Student: The target is pimeloyl-ACP methyl ester carboxylesterase from Actinomycetes, possibly just one domain: MAGSNGCSTAALLASTAPDRVERLLLAWPATAGDPTMDALARRGLTDRGAPPRSVDALLSGATLRGLSDAEIARLSMPVGVLPALPANPVHQRRTVEALRDLLPHAIELPGCPEPPRRDFAPHLEIFVEAVAAFAA

The starting binder is this nanobody: QVKLEESGGGLVQAGRSLRLSCAASEHIFRNYTMGWFRQAPGKERESVAVIFNEDGDTSYADSVKGRFTISRDNAKKTLYLQMNSLKPEDTAVYYCAAIDTEYFYIISWGQGTQVTVSS

A model of the two together, with the target as the first chain:
């Protein structure tokens, strides 16, 4: 399971080493391809010391950062997508819809607010149960 | 909760200009990147413009580039959005936001100010 921008790392691992990944869960996937939001992400990565070539690679992609849609579409393992509810500029509904279009076998799990939002805490038990059910 | 307070919205004719203001605390202006976002009826809230805290660099959505200008006045603790050549498509509630770029997280939203552009 991976959340937000971690979804890109997890999807890249599943793409490059599919025999190492039994199931892929993408929680609150961070939206790629929004120029203003990409500028914010670039600044955050640069400030953390990421090299310019790494930053450029990480900000590529139309749906998930760092992957082509063709790479996403080739994922064959079970995939779950857990949307941010409410959707927000970092975690837009269009990313979830694009993932569902690219991955017809993917299931959408019940959405919730993304941590560290304060309104996440009441959802923790339902979130853990959904994740556990997906992993079984 | 951190308070952000937008003002300056209204009804304007297409082609005209409007300037939005957002008052914020000194803590916000010292510590966070600031931005304007907007939400049209039935649509998700989308980014419009950001101004980075450290160096004052800016970024704009493609739909507003060349027409809108974000700026800030640290002494007055006020964020601005100058909106020129307004179009009916710019009709939305406009929100001021404080943004943590390290964790890529929006800390706080204002209450919003309505902008309506008539054709």

Tutor: All the structures and effects on binding here come from computational prediction, not laboratory measurement.

Student: Numbering sequentially along each chain, the first variant has the binder mutations F52Y, F104S and I106T. In CDR2, F52 rests on the target's A39, L40 and R43. In CDR3, F104 lies against its M37, L40, A41 and V90, and I106 grazes its P89. How would binding shift?

Tutor: It would likely weaken sharply, and no reliable pose emerges. Trading hydrophobic bulk for more polar groups may be the cause, but the mutations can't be separated.

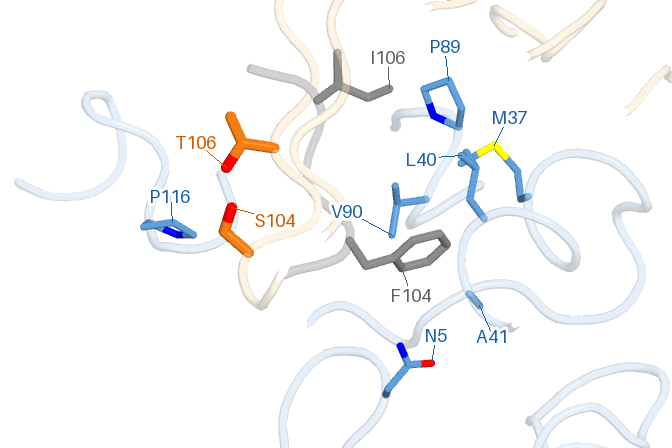
F104S and I106T, overlaid on the earlier pose near target M37, L40, P89 and V90, with old side chains gray, new ones orange and target residues blue. Only one of the repeated predictions is pictured each time, with dashes for its possible hydrogen bonds; the description keeps to bonds found in a majority of the models.

Student: What verdict would you give F52Y with F104Y, adding a hydroxyl to both of those rings?

Tutor: Very unfavourable; predicted binding drops steeply, again without a dependable pose. A hydroxyl needs room and a partner, which either site might lack.

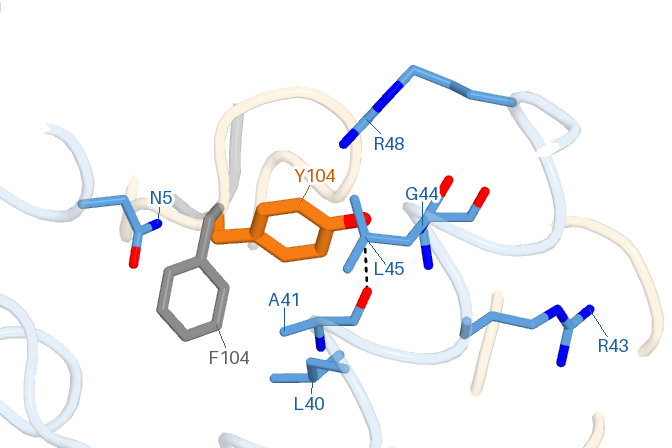
F104Y with target L40, A41, R43 and R48.

Student: Y103 only brushes the target's R48, as I106 does its P89. Would Y103L with I106V damage the interface?

Tutor: No, binding likely holds. Neither new residue keeps a steady contact, suggesting the old ones contribute little. The starting design remains the template.

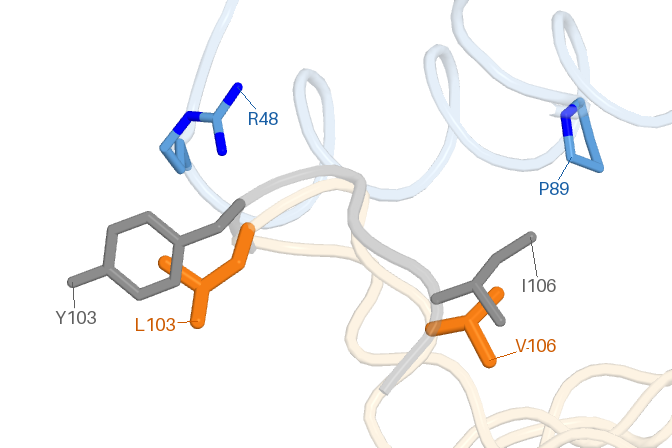
Y103L and I106V with target R48 and P89.

Student: How would binding respond to F52Y with F104I, at the two rings flanking the target's L40?

Tutor: It would likely weaken. Y52 keeps the target's L40 and R43 but loses A39, while I104 keeps L40, A41 and V90 but loses M37. Less complete coverage of that helix may explain it.

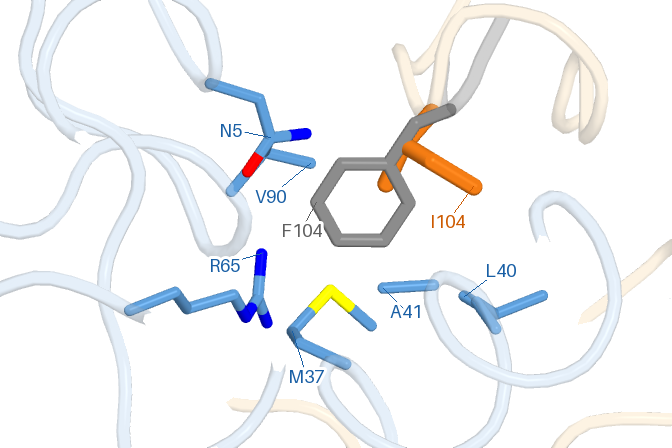
F104I with target M37, L40, A41 and V90.

Student: V50 sits on the target's T36 and L40, and D55 forms a salt bridge with its R43. Your verdict on V50T with D55Q?

Tutor: Strongly unfavourable in the prediction. T50 retains only L40, Q55 has no steady contact, and the binder's S47 loses its hydrogen bond to the target's D34. Both the thinner packing and the missing charge could matter.

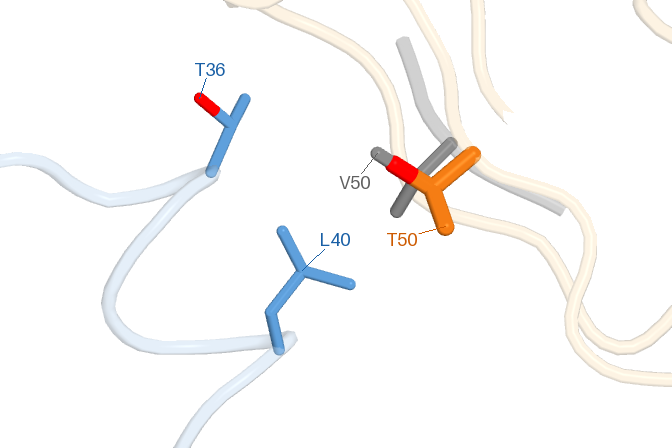
V50T with target T36 and L40.

Student: S59 lightly touches the target's P35, T36 and A39, and Y103 skims its R48. Does S59G with Y103Q hurt?

Tutor: Yes, binding likely suffers badly, with no trustworthy pose. Such light contacts don't explain that, though glycine might loosen the strand beside the target.

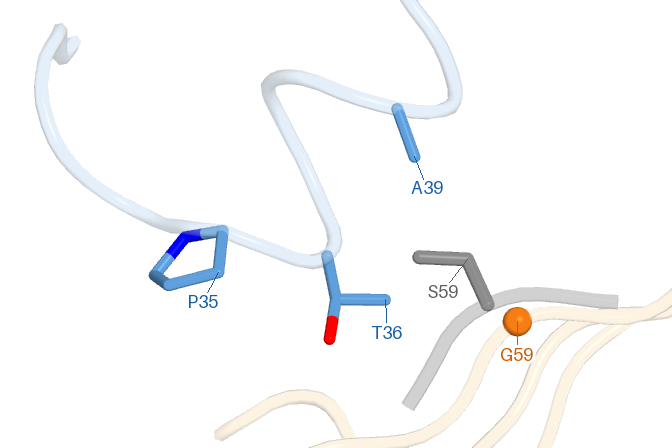
S59G with target P35, T36 and A39.

Student: What would V50K with D55N do, again changing the valine on the target's T36 and L40 and the aspartate paired with its R43?

Tutor: Binding would probably fall a long way, and the pose is uncertain. Lysine plausibly fits poorly against a leucine, and asparagine cannot form the salt bridge. Either could be responsible.

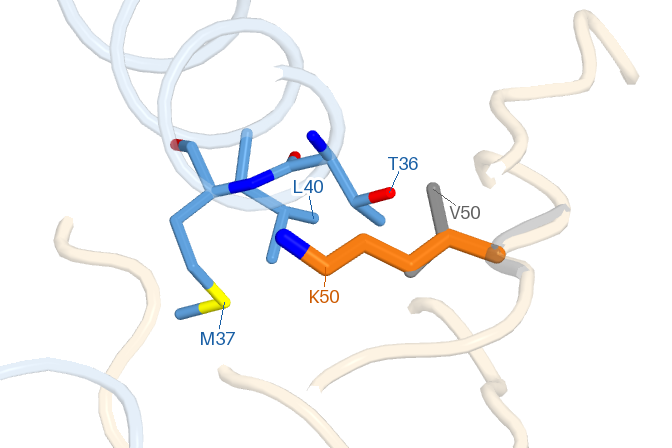
V50K, overlaid on the earlier pose, with target T36, M37 and L40.

Student: E54 lies near the target's D47, a like charge, and F52 covers its A39, L40 and R43. How do you rate F52L with E54G?

Tutor: Neutral; predicted binding is flat. L52 keeps only R43 and G54 has no steady contact, while the binder's N53 gains a backbone hydrogen bond to R43. Relief of repulsion may offset the lost packing.

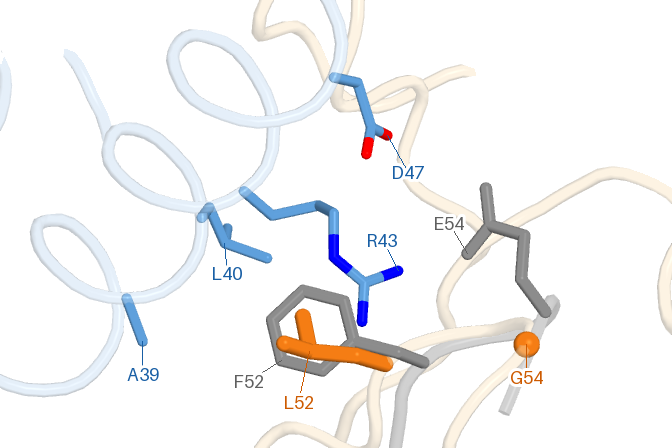
F52L and E54G with target A39, L40, R43 and D47.

Student: Is F52D with S59V harmful, replacing that same ring and the serine near the target's P35, T36 and A39?

Tutor: Yes, binding likely suffers severely, and no convincing pose forms. Aspartate might pair with R43, but it would also bring charge beside A39 and L40. Valine could be too bulky at 59.

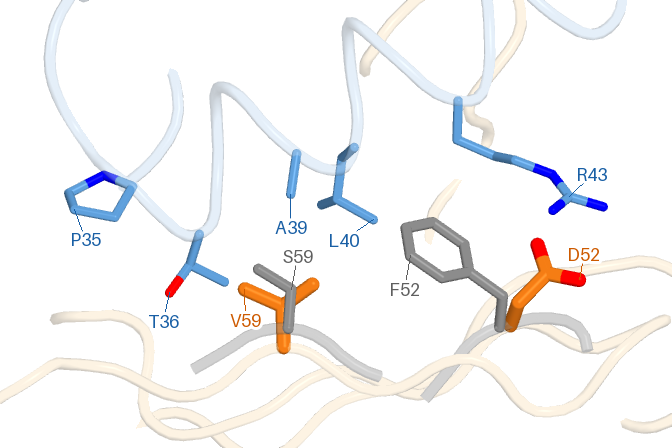
F52D and S59V with target P35, T36, A39, L40 and R43.

Student: In CDR3, I99 leans on the target's L40, and E102 makes a backbone hydrogen bond to its R48. How would I99F with E102R shift binding?

Tutor: It would probably strengthen. F99 stays on L40, R102 keeps the backbone bond, and the binder's T33 and S59 settle against L40 and T36, respectively. The larger ring may fill the space better, though the charge reversal could contribute. This becomes the template.

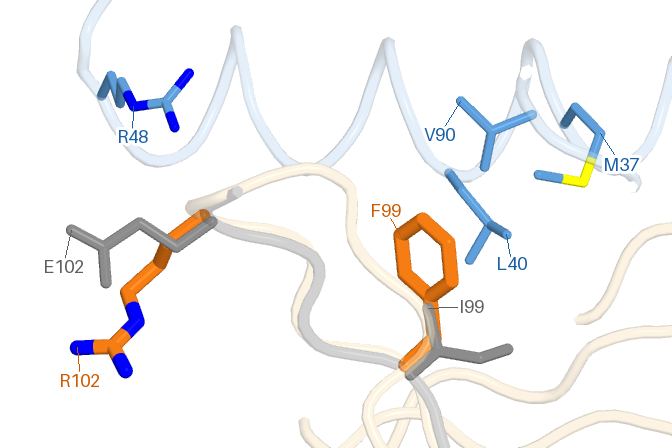
I99F and E102R with target M37, L40, R48 and V90.

Student: Here F104 contacts the target's M37, L40, A41, R65 and V90, and Y105 rests on its P116. What verdict does F104Y with Y105R get?

Tutor: Favourable; predicted binding goes up. Y104 keeps the packing and adds a hydrogen bond to R65, while R105 only brushes P116. That bond may help, though neither mutation is isolated. F104Y's earlier failure may reflect its partner, F52Y, or the older template. Both mutations are carried forward.

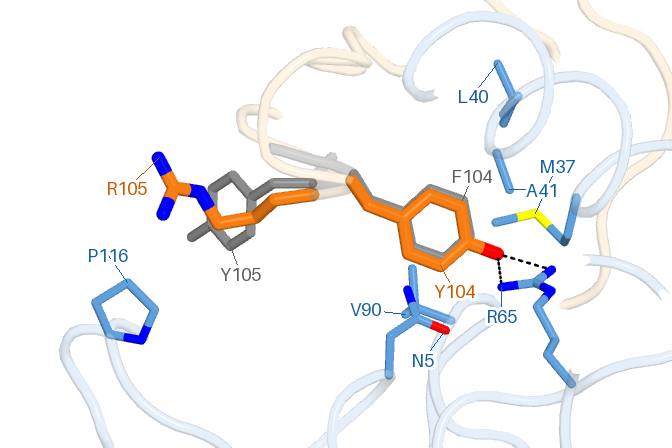
F104Y and Y105R with target M37, L40, R65, V90 and P116.

Student: N53 has no steady contact, and F52 still covers the target's A39, L40 and R43. Would F52I with N53R do damage?

Tutor: No, binding likely holds. I52 keeps that packing and adds a backbone hydrogen bond to R43. R53 forms a salt bridge with the target's D47 but sits against the like-charged R43, so the effects may cancel.

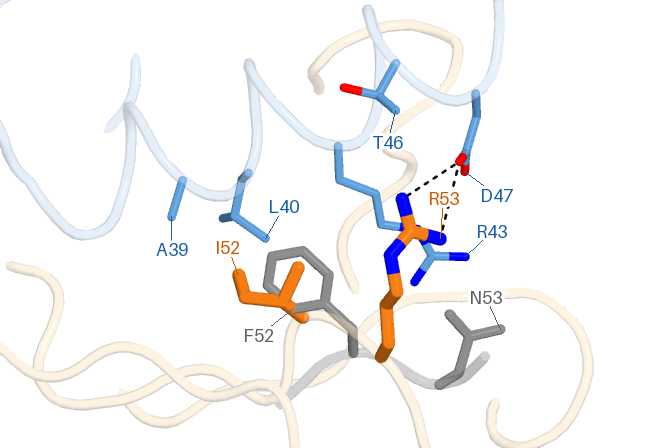
F52I and N53R with target A39, L40, R43 and D47.

Student: Suppose F52Y, S59L and Y104N change the ring on the target's L40 and R43, the serine near its T36 and the tyrosine bonded to its R65. Which way does binding move?

Tutor: It would likely weaken greatly. N104 barely reaches its neighbours, losing L40 and the R65 bond. Y52 loses A39, and L59 touches only lightly. Asparagine seems too small and polar for that patch, though all three may contribute.

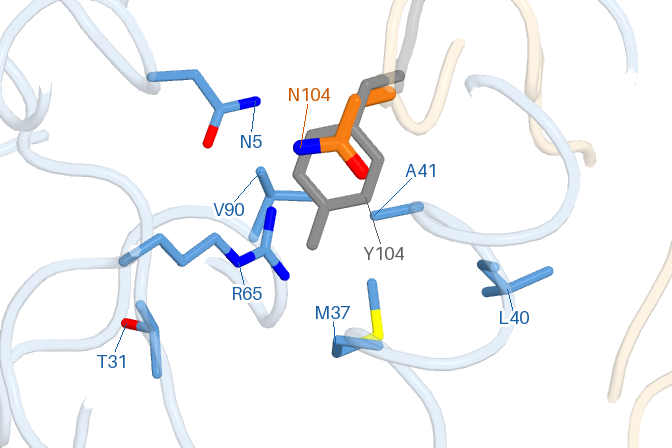
Y104N with target M37, L40, A41, R65 and V90.

Student: F99 now lies on the target's M37 and L40, with F52 also on L40 and S59 near T36. How do you judge F52L, S59L and F99S?

Tutor: Very unfavourable in the prediction, with no settled pose. F52L was tolerated earlier, so suspicion falls on the loss of the ring at 99 or crowding at 59.

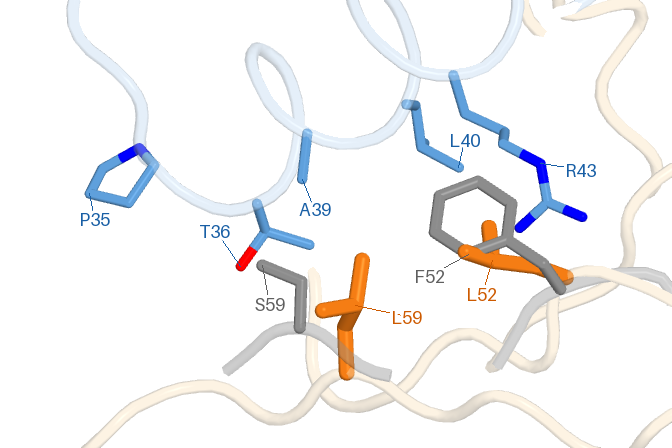
F52L and S59L with target P35, T36, A39, L40 and R43.

Student: T33, in CDR1, touches the target's L40, as F52 does. Does T33V with F52I harm the interface?

Tutor: No, predicted binding stays level. V33 keeps L40, while I52 lies on A39 and R43 and hydrogen-bonds to R43 through the backbone. Valine resembles threonine in shape, which may be all that 33 needs.

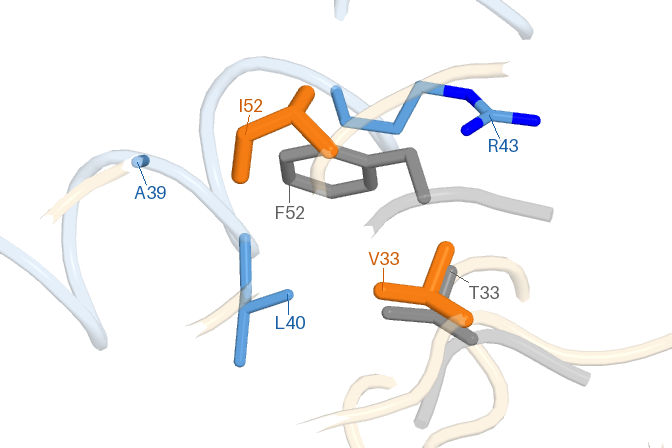
T33V and F52I with target A39, L40 and R43.

Student: In this template E54 pairs with the target's R43 while lying near its D47. F52 also touches R43, and Y104 bonds to R65. What would F52I, E54G and Y104F change?

Tutor: Binding would probably not shift. I52 rests on R43 and G54 barely reaches it. F104 keeps the packing without the hydrogen bond, suggesting the ring matters more than its hydroxyl.

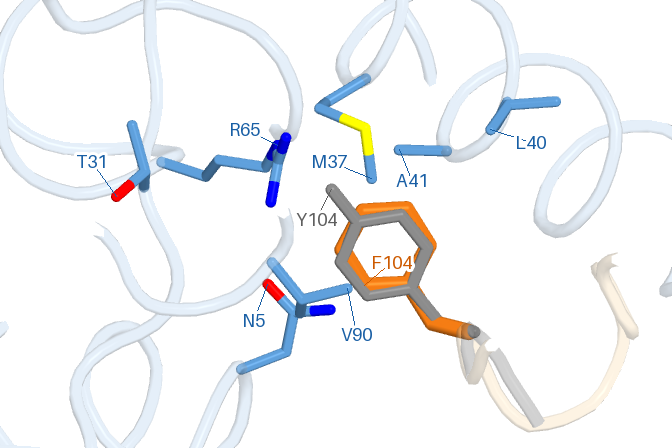
Y104F with target M37, L40, A41, R65 and V90.

Student: And the verdict on F52Q with E54D, altering those same two neighbours of the target's R43?

Tutor: Neutral; modelled binding is flat. Q52 touches only R43, D54 keeps the salt bridge, and the binder's T101 picks up L40. Position 52 apparently accepts an uncharged polar residue.

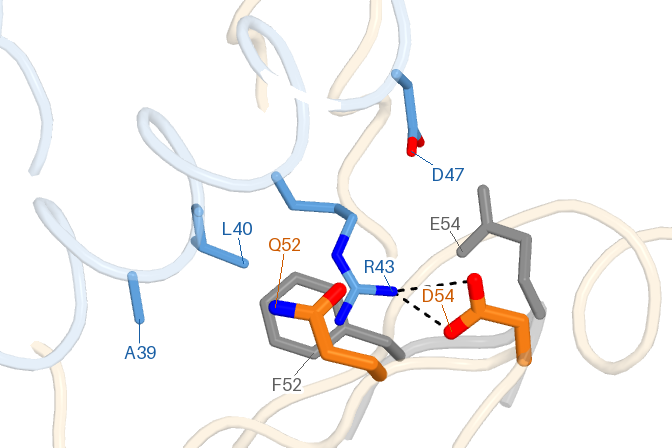
F52Q and E54D with target A39, L40, R43 and D47.

Student: The binder's M34 has no steady contact, F52 covers the target's A39, L40 and R43, and S59 skims its P35, T36 and A39. Would M34R, F52I and S59A be damaging?

Tutor: No, they likely benefit binding, and all are kept. A59 nestles against T36, and I52 lies on A39 and R43 with a backbone hydrogen bond to R43. F52I gave no gain in earlier combinations, so alanine's snug fit may matter. R34 makes no steady contact, leaving its role unexplained.

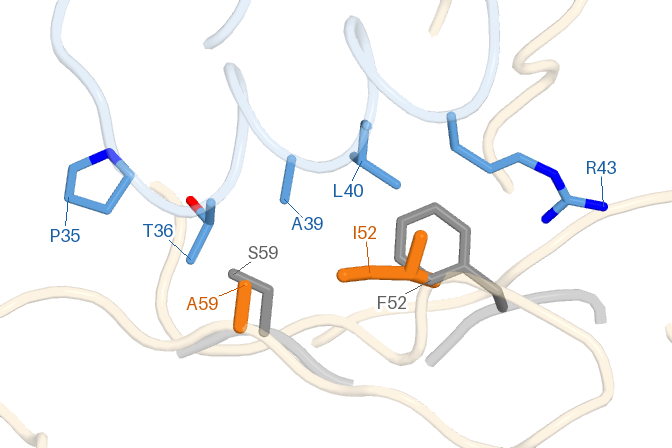
F52I and S59A with target P35, T36, A39, L40 and R43.

Student: Which design is best overall?

Tutor: That last variant, which carries M34R, F52I, S59A, I99F, E102R, F104Y and Y105R. It has a confidently modelled interface and is predicted to bind far better than the start.

Its sequence is: QVKLEESGGGLVQAGRSLRLSCAASEHIFRNYTRGWFRQAPGKERESVAVIINEDGDTAYADSVKGRFTISRDNAKKTLYLQMNSLKPEDTAVYYCAAFDTRYYRIISWGQGTQVTVSS

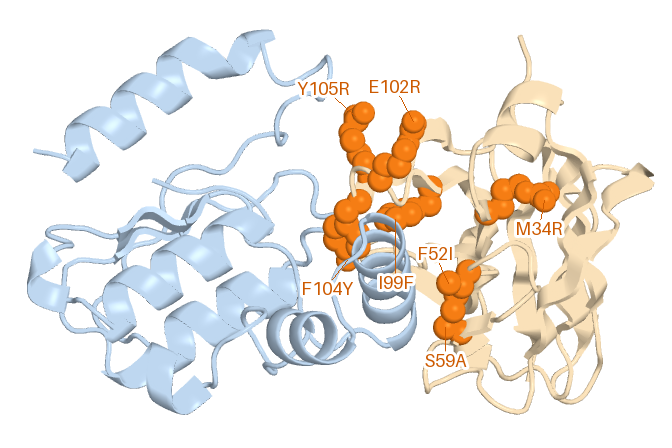
The final complex, with the target pale blue, the binder pale orange and side chains that differ from the start as orange spheres.

Student: So what does this target want from a binder?

Tutor: The predictions favour hydrophobic cover for the target's helix from T36 to R43. That means aromatic rings at binder positions 99 and 104 over M37 and L40, valine at 50 against T36 and L40, and a small residue such as alanine at 59. Either tyrosine or phenylalanine serves at 104. Isoleucine suits 52, although phenylalanine, leucine and glutamine are tolerated.

Around this core, the binder's F37, I106 and W109 meet the target's P89, and its S47 hydrogen-bonds to D34 and T36, though most of these go unvaried. Positions 53 and 54 appear forgiving.

The predictions argue against tyrosine or aspartate at 52, glycine, valine or leucine at 59, small polar residues at 99 or 104, and making 50 polar while removing the charge at 55. Each appears only in combination with other mutations, so these cautions are inferences.